The target was the Veg protein from Fretibacterium, or possibly one domain of it, and the binder was a nanobody (VHH).

Target sequence: MPRTLTSIKNEINSYKGRLVRCRTSKGRNRTEEREGILLDVYPKLFTVYDESISSTVSFSYAEILTREVELEVLS

Starting nanobody sequence: QVQLVESGGGSVQAGGSLRLSCAASGVTSNLKVMGWFRQAPGKQREFVAAIYVRRGTAYYADSVKGRFTITRDNAKNTMYLQMDSLKPEDTAVYYCNAVEKLSSTEHDSYWGQGTQVTVSS

Computed backbone of the complex, before any changes:
Amino acid sequence: MPRTLTSIKNEINSYKGRLVRCRTSKGRNRTEEREGILLDVYPKLFTVYDESISSTVSFSYAEILTREVELEVLS
Amino acid sequence: QVQLVESGGGSVQAGGSLRLSCAASGVTSNLKVMGWFRQAPGKQREFVAAIYVRRGTAYYADSVKGRFTITRDNAKNTMYLQMDSLKPEDTAVYYCNAVEKLSSTEHDSYWGQGTQVTVSS
């Protein structure tokens, strides 16, 4: 099944309110991991609130499509 | 292991109020997040509200913001959803959810069996 930006956005929208883990590749063996409640779904990005840093972070659907960001539903 | 039991559902006229409860039992010391989701007939389950157990920070779906309030009583391991200004569109089965963090890489999720809320116009 081919992934598109639209299909990714629709899938992400179904995860609103769920606890998720987003792993971001920063290049050169660096990865960054965020865990939190998926809050808002906007036209080009979604947000996750990470209680451990008391902050909201954003991820684009393009980053999911290119696998620069990998998302896992934990709830 | 965590077991969740919802209560407080029922029928009410539009504009009315209901208070849902979700009692958690079992080994509850690792709970990280609790929340409410709802599912109307023929529709996908949708997010209503969530609360972080440690700090009590709460989040709401846009459709209920300002009308619903999620709270938690840590001593009783019980979460509440105060639903005010109810609308027919709020009619659904409401499910309690809890997420447990067992390690940096291991989480478990638990769901209640649901409680019906019916709002008639």
């Amino acid at each position: 099944m081919p992934r598109t930006l639209t299909s990714i956005k629709n899938e992400i929208n179904s995860y609103k309110g769920r606890l998720v883990r987003c792993r971001t590749s920063k290049g050169r063996n660096r990865t960054e991991e965020r865990e939190g409640i998926l809050l808002d779904v906007y036209p080009k990005l979604f947000t996750v609130y990470d209680e451990s840093i008391s902050s909201t972070v954003s991820f684009s659907y393009a980053e999911i499509l290119t696998r620069e960001v990998e998302l896992e539903v934990l709830s | 292991q965590v077991q969740l039991v919802e209560s407080g559902g029922g029928s009410v006229q539009a504009g009315g109020s209901l208070r849902l409860s979700c009692a958690a039992s079992g080994v509850t010391s690792n709970l990280k997040v609790m929340g409410w989701f709802r599912q109307a007939p023929g529709k996908q389950r949708e997010f209503v509200a969530a609360i972080y157990v440690r700090r009590g920070t709460a989040y709401y779906a846009d459709s209920v913001k300002g009308r619903f309030t999620i709270t938690r009583d840590n001593a009783k391991n019980t979460m509440y959803l105060q639903m005010d200004s109810l609308k027919p569109e709020d009619t659904a089965v409401y499910y309690c959810n809890a997420v447990e963090k067992l390690s940096s890489t291991e989480h478990d999720s638990y769901w209640g069996q649901g409680t019906q809320v019916t709002v008639s116009s």

The site lay mainly on strands, which carried the target's Gly17, Leu19, Arg21, Glu35, Ile37, Leu39 and Tyr49, while loops contributed Lys16, Glu51, Leu74 and Ser75, among others. Residues are numbered sequentially along each chain, not by an antibody scheme.

All structures and binding effects described here were computed, not measured. Each design made replacements in the best nanobody so far, the incumbent, and was compared with it.

## Design 1: position 59

The first replacement was Tyr59 to Val in CDR2, where the tyrosine had rested against the target's Leu39 and Tyr49. It was predicted to improve binding, and Val59 was carried forward.

Valine lay against the target's Ile37 and Leu39, and the binder's Thr57 now reached target Tyr49 and hydrogen-bonded to Glu51. A compact, branched side chain probably suited this aliphatic patch, even though the binder's Lys101 and His107 lost their polar links to target Glu35.

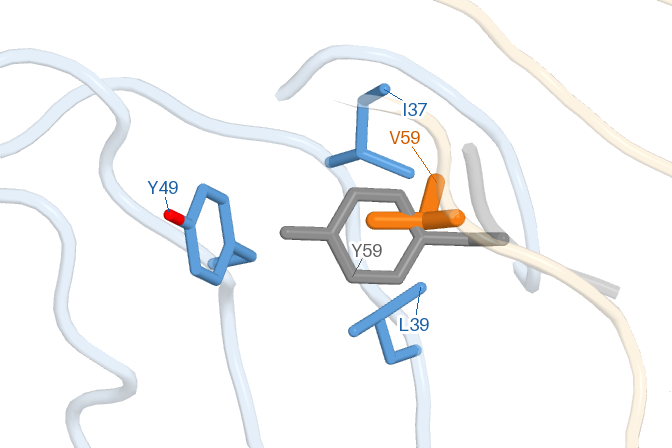
Tyr59 to Val beside target Ile37, Leu39 and Tyr49, with the old side chain in gray, the new in orange and target residues in blue. In every panel, a dashed line is a polar contact in that particular model; the text follows the consensus of the predictions, so the two can differ.

## Design 2: positions 32, 59 and 99

This design combined Lys32 to Leu, Val59 to Tyr and Val99 to Ser. Lys32, in CDR1, had touched target Leu19 and formed a salt bridge with Glu35. Val59 had met target Ile37 and Leu39, and Val99, in CDR3, target Ser75. A large predicted loss followed.

Leu32 kept the contact with Leu19 but could not pair with Glu35. Tyr59 returned to its original partners, and Ser99 met target Leu19 instead of Ser75. Reversing the earlier gain probably contributed, but the three effects could not be separated.

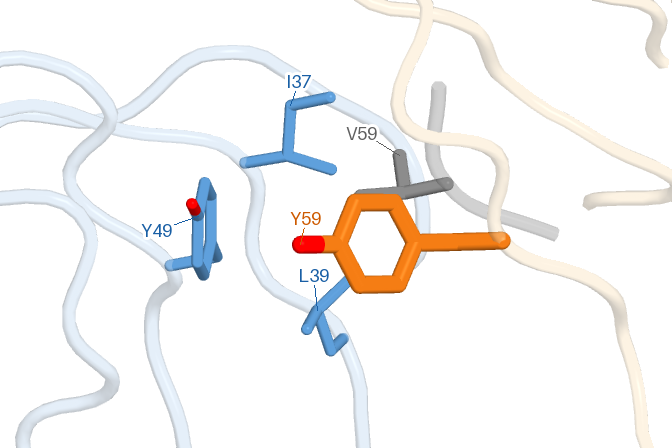
Val59 to Tyr, with target Ile37, Leu39 and Tyr49.

## Design 3: positions 55, 99 and 105

Arg55 to Asn accompanied Val99 to Thr and Thr105 to Ile. Arg55, in CDR2, had lain against target Glu51, bonding to it through the backbone, and had hydrogen-bonded to target Ser54. Val99 had touched target Ser75, while Thr105 only grazed target Arg21. The design ranked worse.

Asn55 still bonded to Glu51 but lost Ser54, and the other two residues kept their partners. Removing a positive charge near Glu51 may have been costly, although the binder's Arg54 formed a salt bridge there.

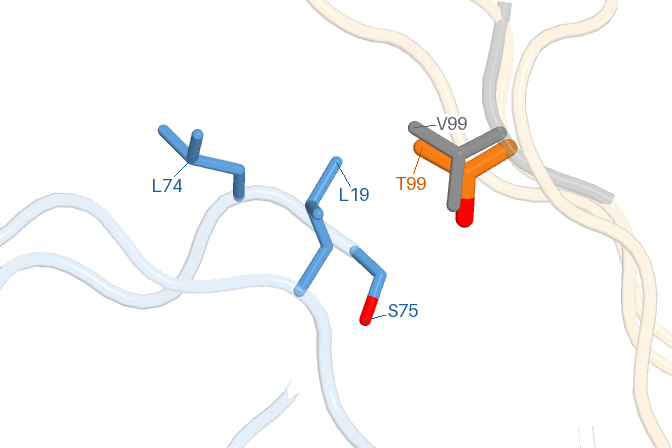
Val99 to Thr, with target Leu19, Leu74 and Ser75.

## Design 4: positions 32, 55 and 59

The replacements were Lys32 to Tyr, Arg55 to Asp and Val59 to Tyr. The old residues had engaged, respectively, the target's Leu19 and Glu35, Glu51 and Ser54, and Ile37 and Leu39. The result was expected to be a much weaker binder.

Tyr32 exchanged the salt bridge for a hydrogen bond, Tyr59 lost Ile37, and Asp55 placed a negative charge close to Glu51. Repulsion was a plausible cause, though probably not the only one.

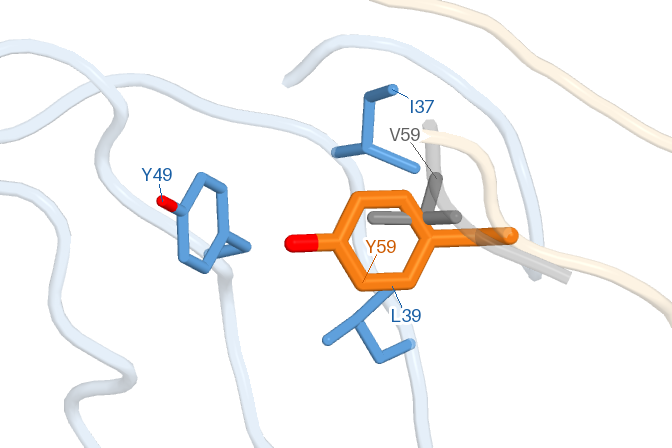
Val59 to Tyr among target Ile37, Leu39 and Tyr49.

## Design 5: position 50

Ala50 to Thr enlarged a CDR2 residue that had only brushed target Ile37. Predicted binding was essentially unchanged, and the alanine stayed.

Threonine packed against Ile37 and hydrogen-bonded to the backbone of target Gly17, but the binder's Val33 lost its own hold on Ile37. The gain and loss may have cancelled.

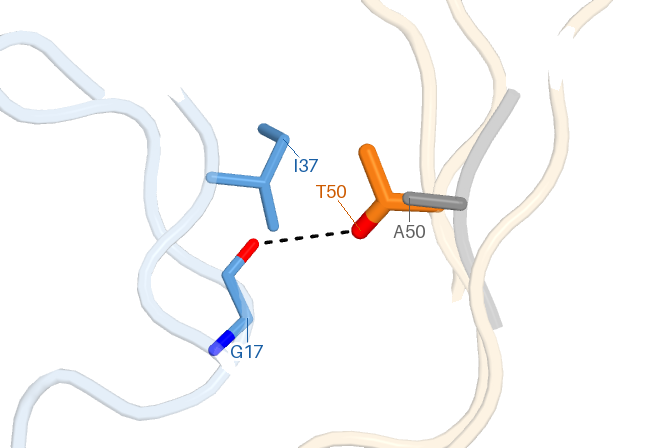
Ala50 to Thr, with target Gly17 and Ile37.

## Design 6: position 52

Tyr52 to Arg removed a CDR2 ring that had rested on the target's Ile37, Tyr49 and Glu51 and hydrogen-bonded to the backbone of Ile37 and Tyr49. The predicted effect was strongly negative.

The complex could not be modelled reliably, so the arginine's contacts were unknown. A flexible, charged chain was presumably a poor substitute for a flat ring on this partly hydrophobic surface, despite the nearby glutamate.

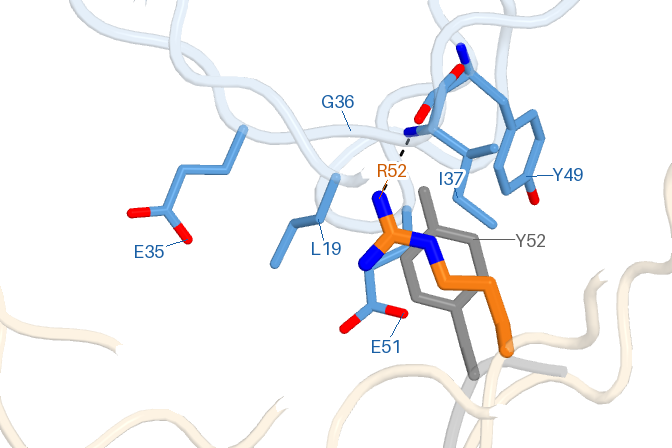
Tyr52 to Arg, with target residues including Ile37, Tyr49 and Glu51.

## Design 7: positions 32, 52 and 59

Lys32 to Tyr and Val59 to Tyr were paired with Tyr52 to Phe. At stake were the lysine's salt bridge to target Glu35, the valine's contact with target Ile37, and Tyr52's bonds to the target backbone. Together they were predicted to impair binding.

Phe52 kept the ring's packing without those bonds. Tyr32 hydrogen-bonded to Glu35, Tyr59 lost Ile37, and the binder's Thr57 left target Tyr49 and Glu51. The two new tyrosines, shared with design 4, were plausible but unproven causes.

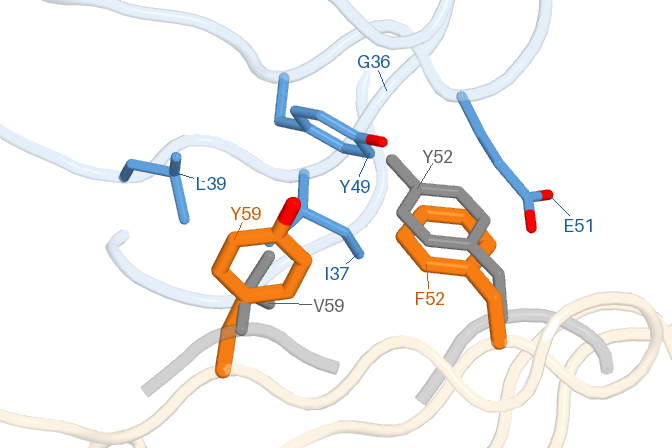
Tyr52 to Phe and Val59 to Tyr, with target Ile37, Leu39, Tyr49 and Glu51.

## Design 8: positions 33, 52 and 97

Here Val33 to Pro and Asn97 to Phe joined Tyr52 to Arg. Val33, in CDR1, had touched target Ile37, and Tyr52 had covered target Ile37, Tyr49 and Glu51. Asn97 had no consistent partner on the target. This design ranked far worse.

Again no dependable arrangement of the complex emerged. Arg52 alone had produced the same result, so little could be learned about Pro33 or Phe97.

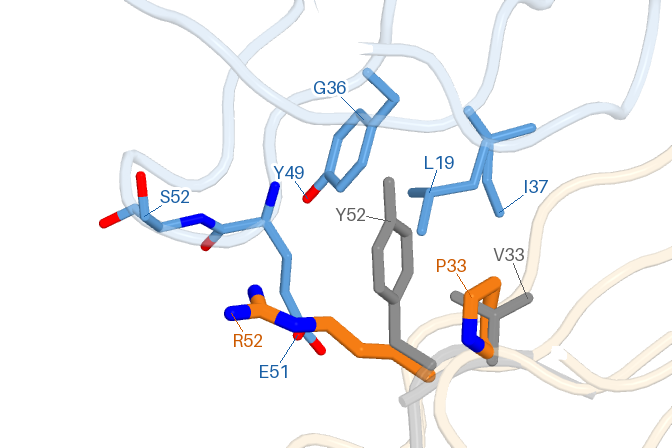
Tyr52 to Arg and Val33 to Pro, laid onto the incumbent's pose, with target Leu19, Ile37, Tyr49 and Glu51.

## Design 9: positions 52, 55 and 105

Tyr52 to Ala came with Arg55 to Thr and Thr105 to Glu. Both CDR2 residues had contacted target Glu51, with the tyrosine also reaching Ile37 and Tyr49 and the arginine Ser54. Thr105 had skimmed target Arg21. The predicted loss was large.

Ala52 touched only Glu51, Thr55 hydrogen-bonded to it, and Glu105 formed no salt bridge with Arg21. Loss of the ring's packing was the likeliest explanation, though it was not isolated.

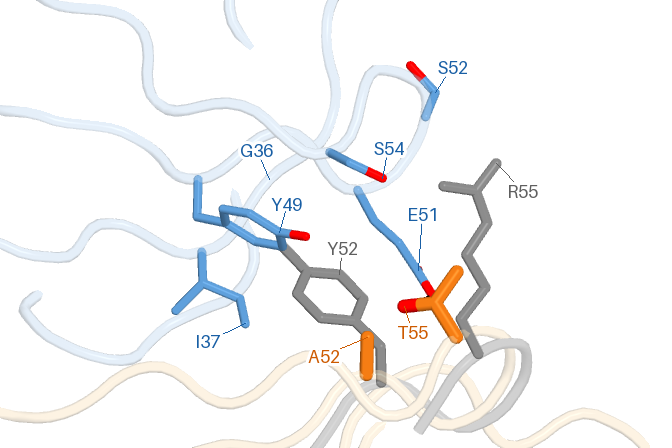
Tyr52 to Ala and Arg55 to Thr, with target Ile37, Tyr49, Glu51 and Ser54.

## Design 10: position 99

Val99 to Leu lengthened the side chain that had touched target Ser75. It was predicted to impair binding severely.

Leucine reached target Leu19 as well as Ser75, while the binder's Tyr52 and Thr57 lost hydrogen bonds to target Ile37 and Glu51, respectively. The extra bulk may have shifted the nanobody, but the contacts did not explain so large an effect.

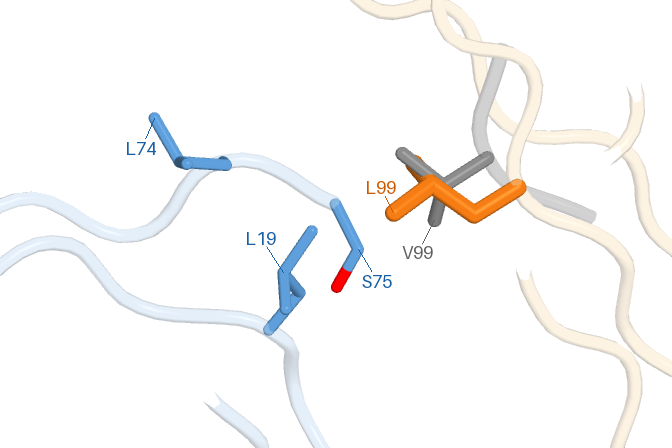
Val99 to Leu, with target Leu19, Leu74 and Ser75.

## Design 11: position 105

Thr105 to Tyr put a ring in CDR3 where threonine had made glancing contact with target Arg21. The design ranked level with the incumbent and was not kept.

Tyrosine merely brushed the target's Arg21 and Glu33. This position probably lay too far out on the rim for its size to matter.

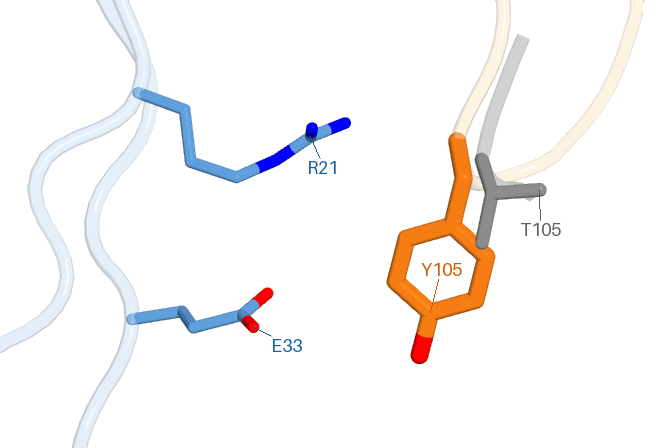
Thr105 to Tyr, with target Arg21 and Glu33.

## Design 12: positions 52, 55 and 57

Three CDR2 replacements were made: Tyr52 to Phe, Arg55 to Lys and Thr57 to Gly. All three old residues had contacted target Glu51. Tyr52 and Thr57 had also met target Tyr49, Tyr52 target Ile37, and Arg55 target Ser54. The predicted effect was positive, and this design became the incumbent.

Phe52 retained the ring's packing, Lys55 kept the positive charge and backbone bond at Glu51, and Gly57 scarcely reached Tyr49. Hydrogen bonds were lost at every replaced position, so they appeared dispensable here. Glycine may have let the loop settle, since the binder's Val59 now also touched Tyr49, but no single replacement could be credited.

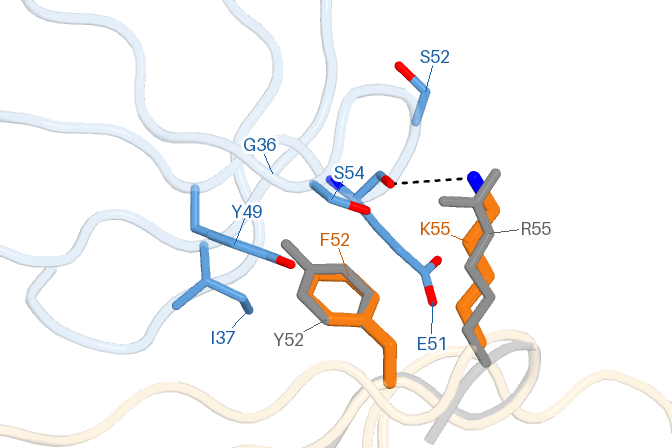
Tyr52 to Phe and Arg55 to Lys, with target Ile37, Tyr49, Glu51 and Ser54.

## Design 13: position 33

Val33 to Ser put a small polar residue where valine had pressed against target Ile37. The design ranked far below the new incumbent.

Serine made no lasting contact with the target. Because nothing else was replaced, this suggested that hydrophobic cover of Ile37 mattered greatly.

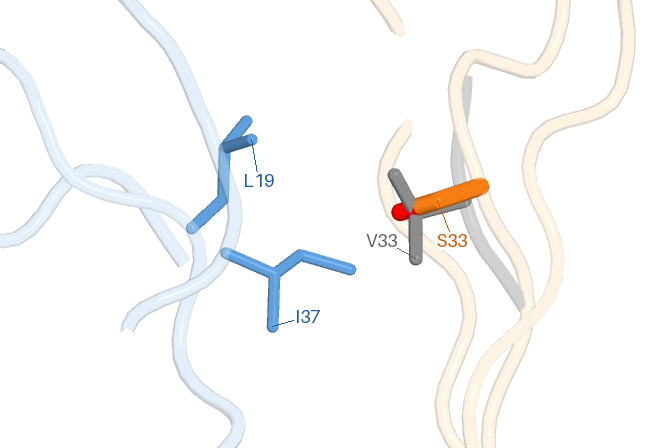
Val33 to Ser, with target Leu19 and Ile37.

## Design 14: position 107

His107 to Met altered a CDR3 residue that had leaned on target Leu74. No appreciable change in binding was predicted, and histidine was retained.

Methionine reached both Leu19 and Leu74 of the target. The binder's Lys101 regained its salt bridge to target Glu35, while its Ser109 left target Ser75. The position seemed to tolerate a flexible hydrophobic chain without rewarding it.

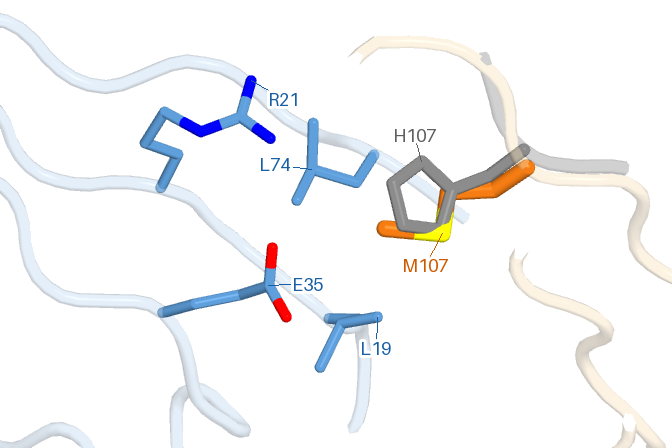
His107 to Met, with target Leu19, Arg21, Glu35 and Leu74.

## Design 15: positions 57, 59 and 107

Gly57 to Arg, Val59 to Ala and His107 to Tyr were made together. On the target, the glycine had grazed Tyr49, the valine had spanned Ile37, Leu39 and Tyr49, and the histidine had met Leu74. A much weaker binder was predicted.

Arg57 lay against Tyr49, and Tyr107 added target Leu19 and hydrogen bonds to Arg21 and Glu35, but Ala59 reached only Leu39. Lost packing at 59 or crowding at 57 may have outweighed the new bonds.

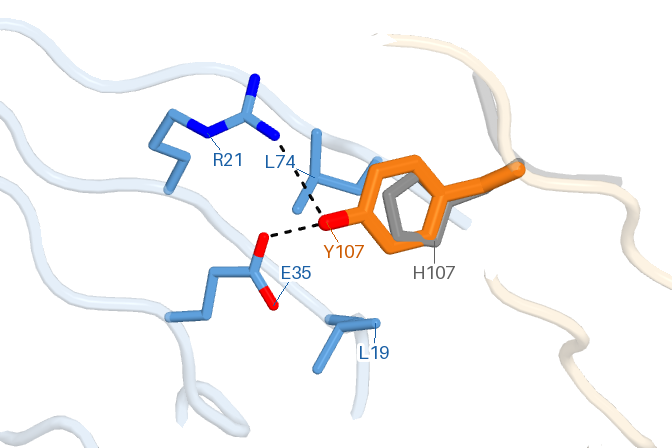
His107 to Tyr beside target Leu19, Arg21, Glu35 and Leu74.

## Design 16: positions 32, 52 and 55

This design carried Lys32 to Tyr, Phe52 to Tyr and Lys55 to Asp. Lys32 had paired with target Glu35, Phe52 had covered target Ile37, Tyr49 and Glu51, and Lys55 had lain along Glu51. It ranked much worse.

Tyr52 restored a bond to the backbone of Tyr49, but Tyr32 touched only target Leu19, and Asp55 brought like charges together at Glu51. As in design 4, losing both positive charges near target glutamates was the likely cause.

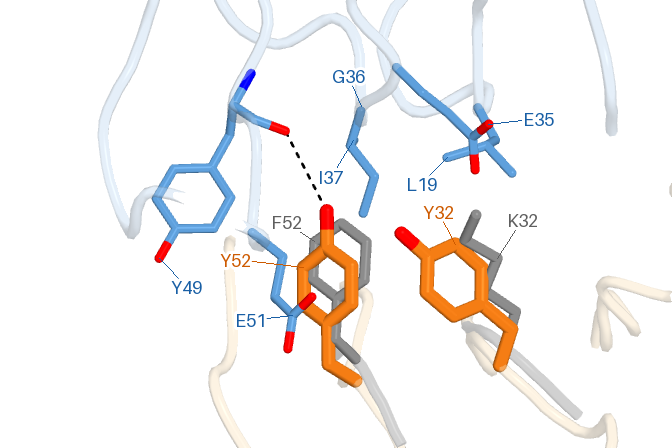
Phe52 to Tyr and Lys32 to Tyr, with target Leu19, Glu35, Ile37, Tyr49 and Glu51.

## What the predictions favored

The best nanobody was design 12, which differed from the start by Tyr52 to Phe, Arg55 to Lys, Thr57 to Gly and Tyr59 to Val. It ranked far better than the starting design, and its predicted interface was moderately confident.

Final sequence: QVQLVESGGGSVQAGGSLRLSCAASGVTSNLKVMGWFRQAPGKQREFVAAIFVRKGGAVYADSVKGRFTITRDNAKNTMYLQMDSLKPEDTAVYYCNAVEKLSSTEHDSYWGQGTQVTVSS

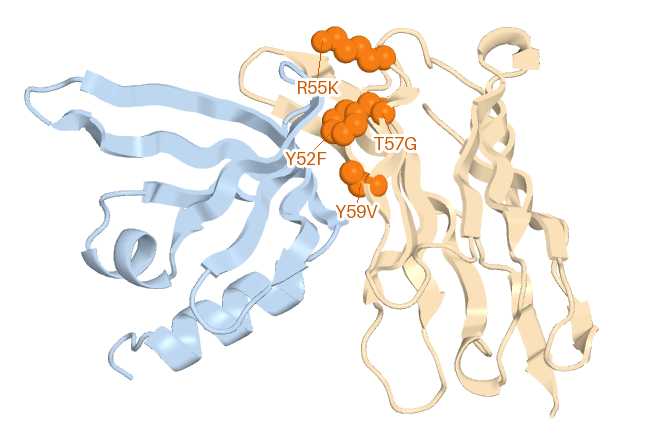
The whole final complex, with the target in pale blue, the binder in pale orange and side chains that differ from the start as orange spheres.

The predictions favored hydrophobic cover of the target's Ile37, Leu39 and Tyr49, supplied by valines at binder positions 33 and 59 and an aromatic ring at 52 that needed no hydroxyl. They also appeared to favor positive residues at binder positions 32 and 55, facing target Glu35 and Glu51, although these and Gly57 were only tested in combinations. The binder's framework residues Phe37 and Phe47 rested on target Gly17 but were never varied. Binder positions 50, 105 and 107 tolerated the single replacements tried.

The clearest binder residues to avoid were Ser33, Arg52 and Leu99, each of which alone brought a large predicted loss. Tyrosine at 59 ranked below valine, and aspartate at 55 or alanine at 52 or 59 appeared only in designs that ranked far worse. Extra hydrogen bonds did not reliably improve predicted binding; well-fitted packing around target Ile37 was the better guide.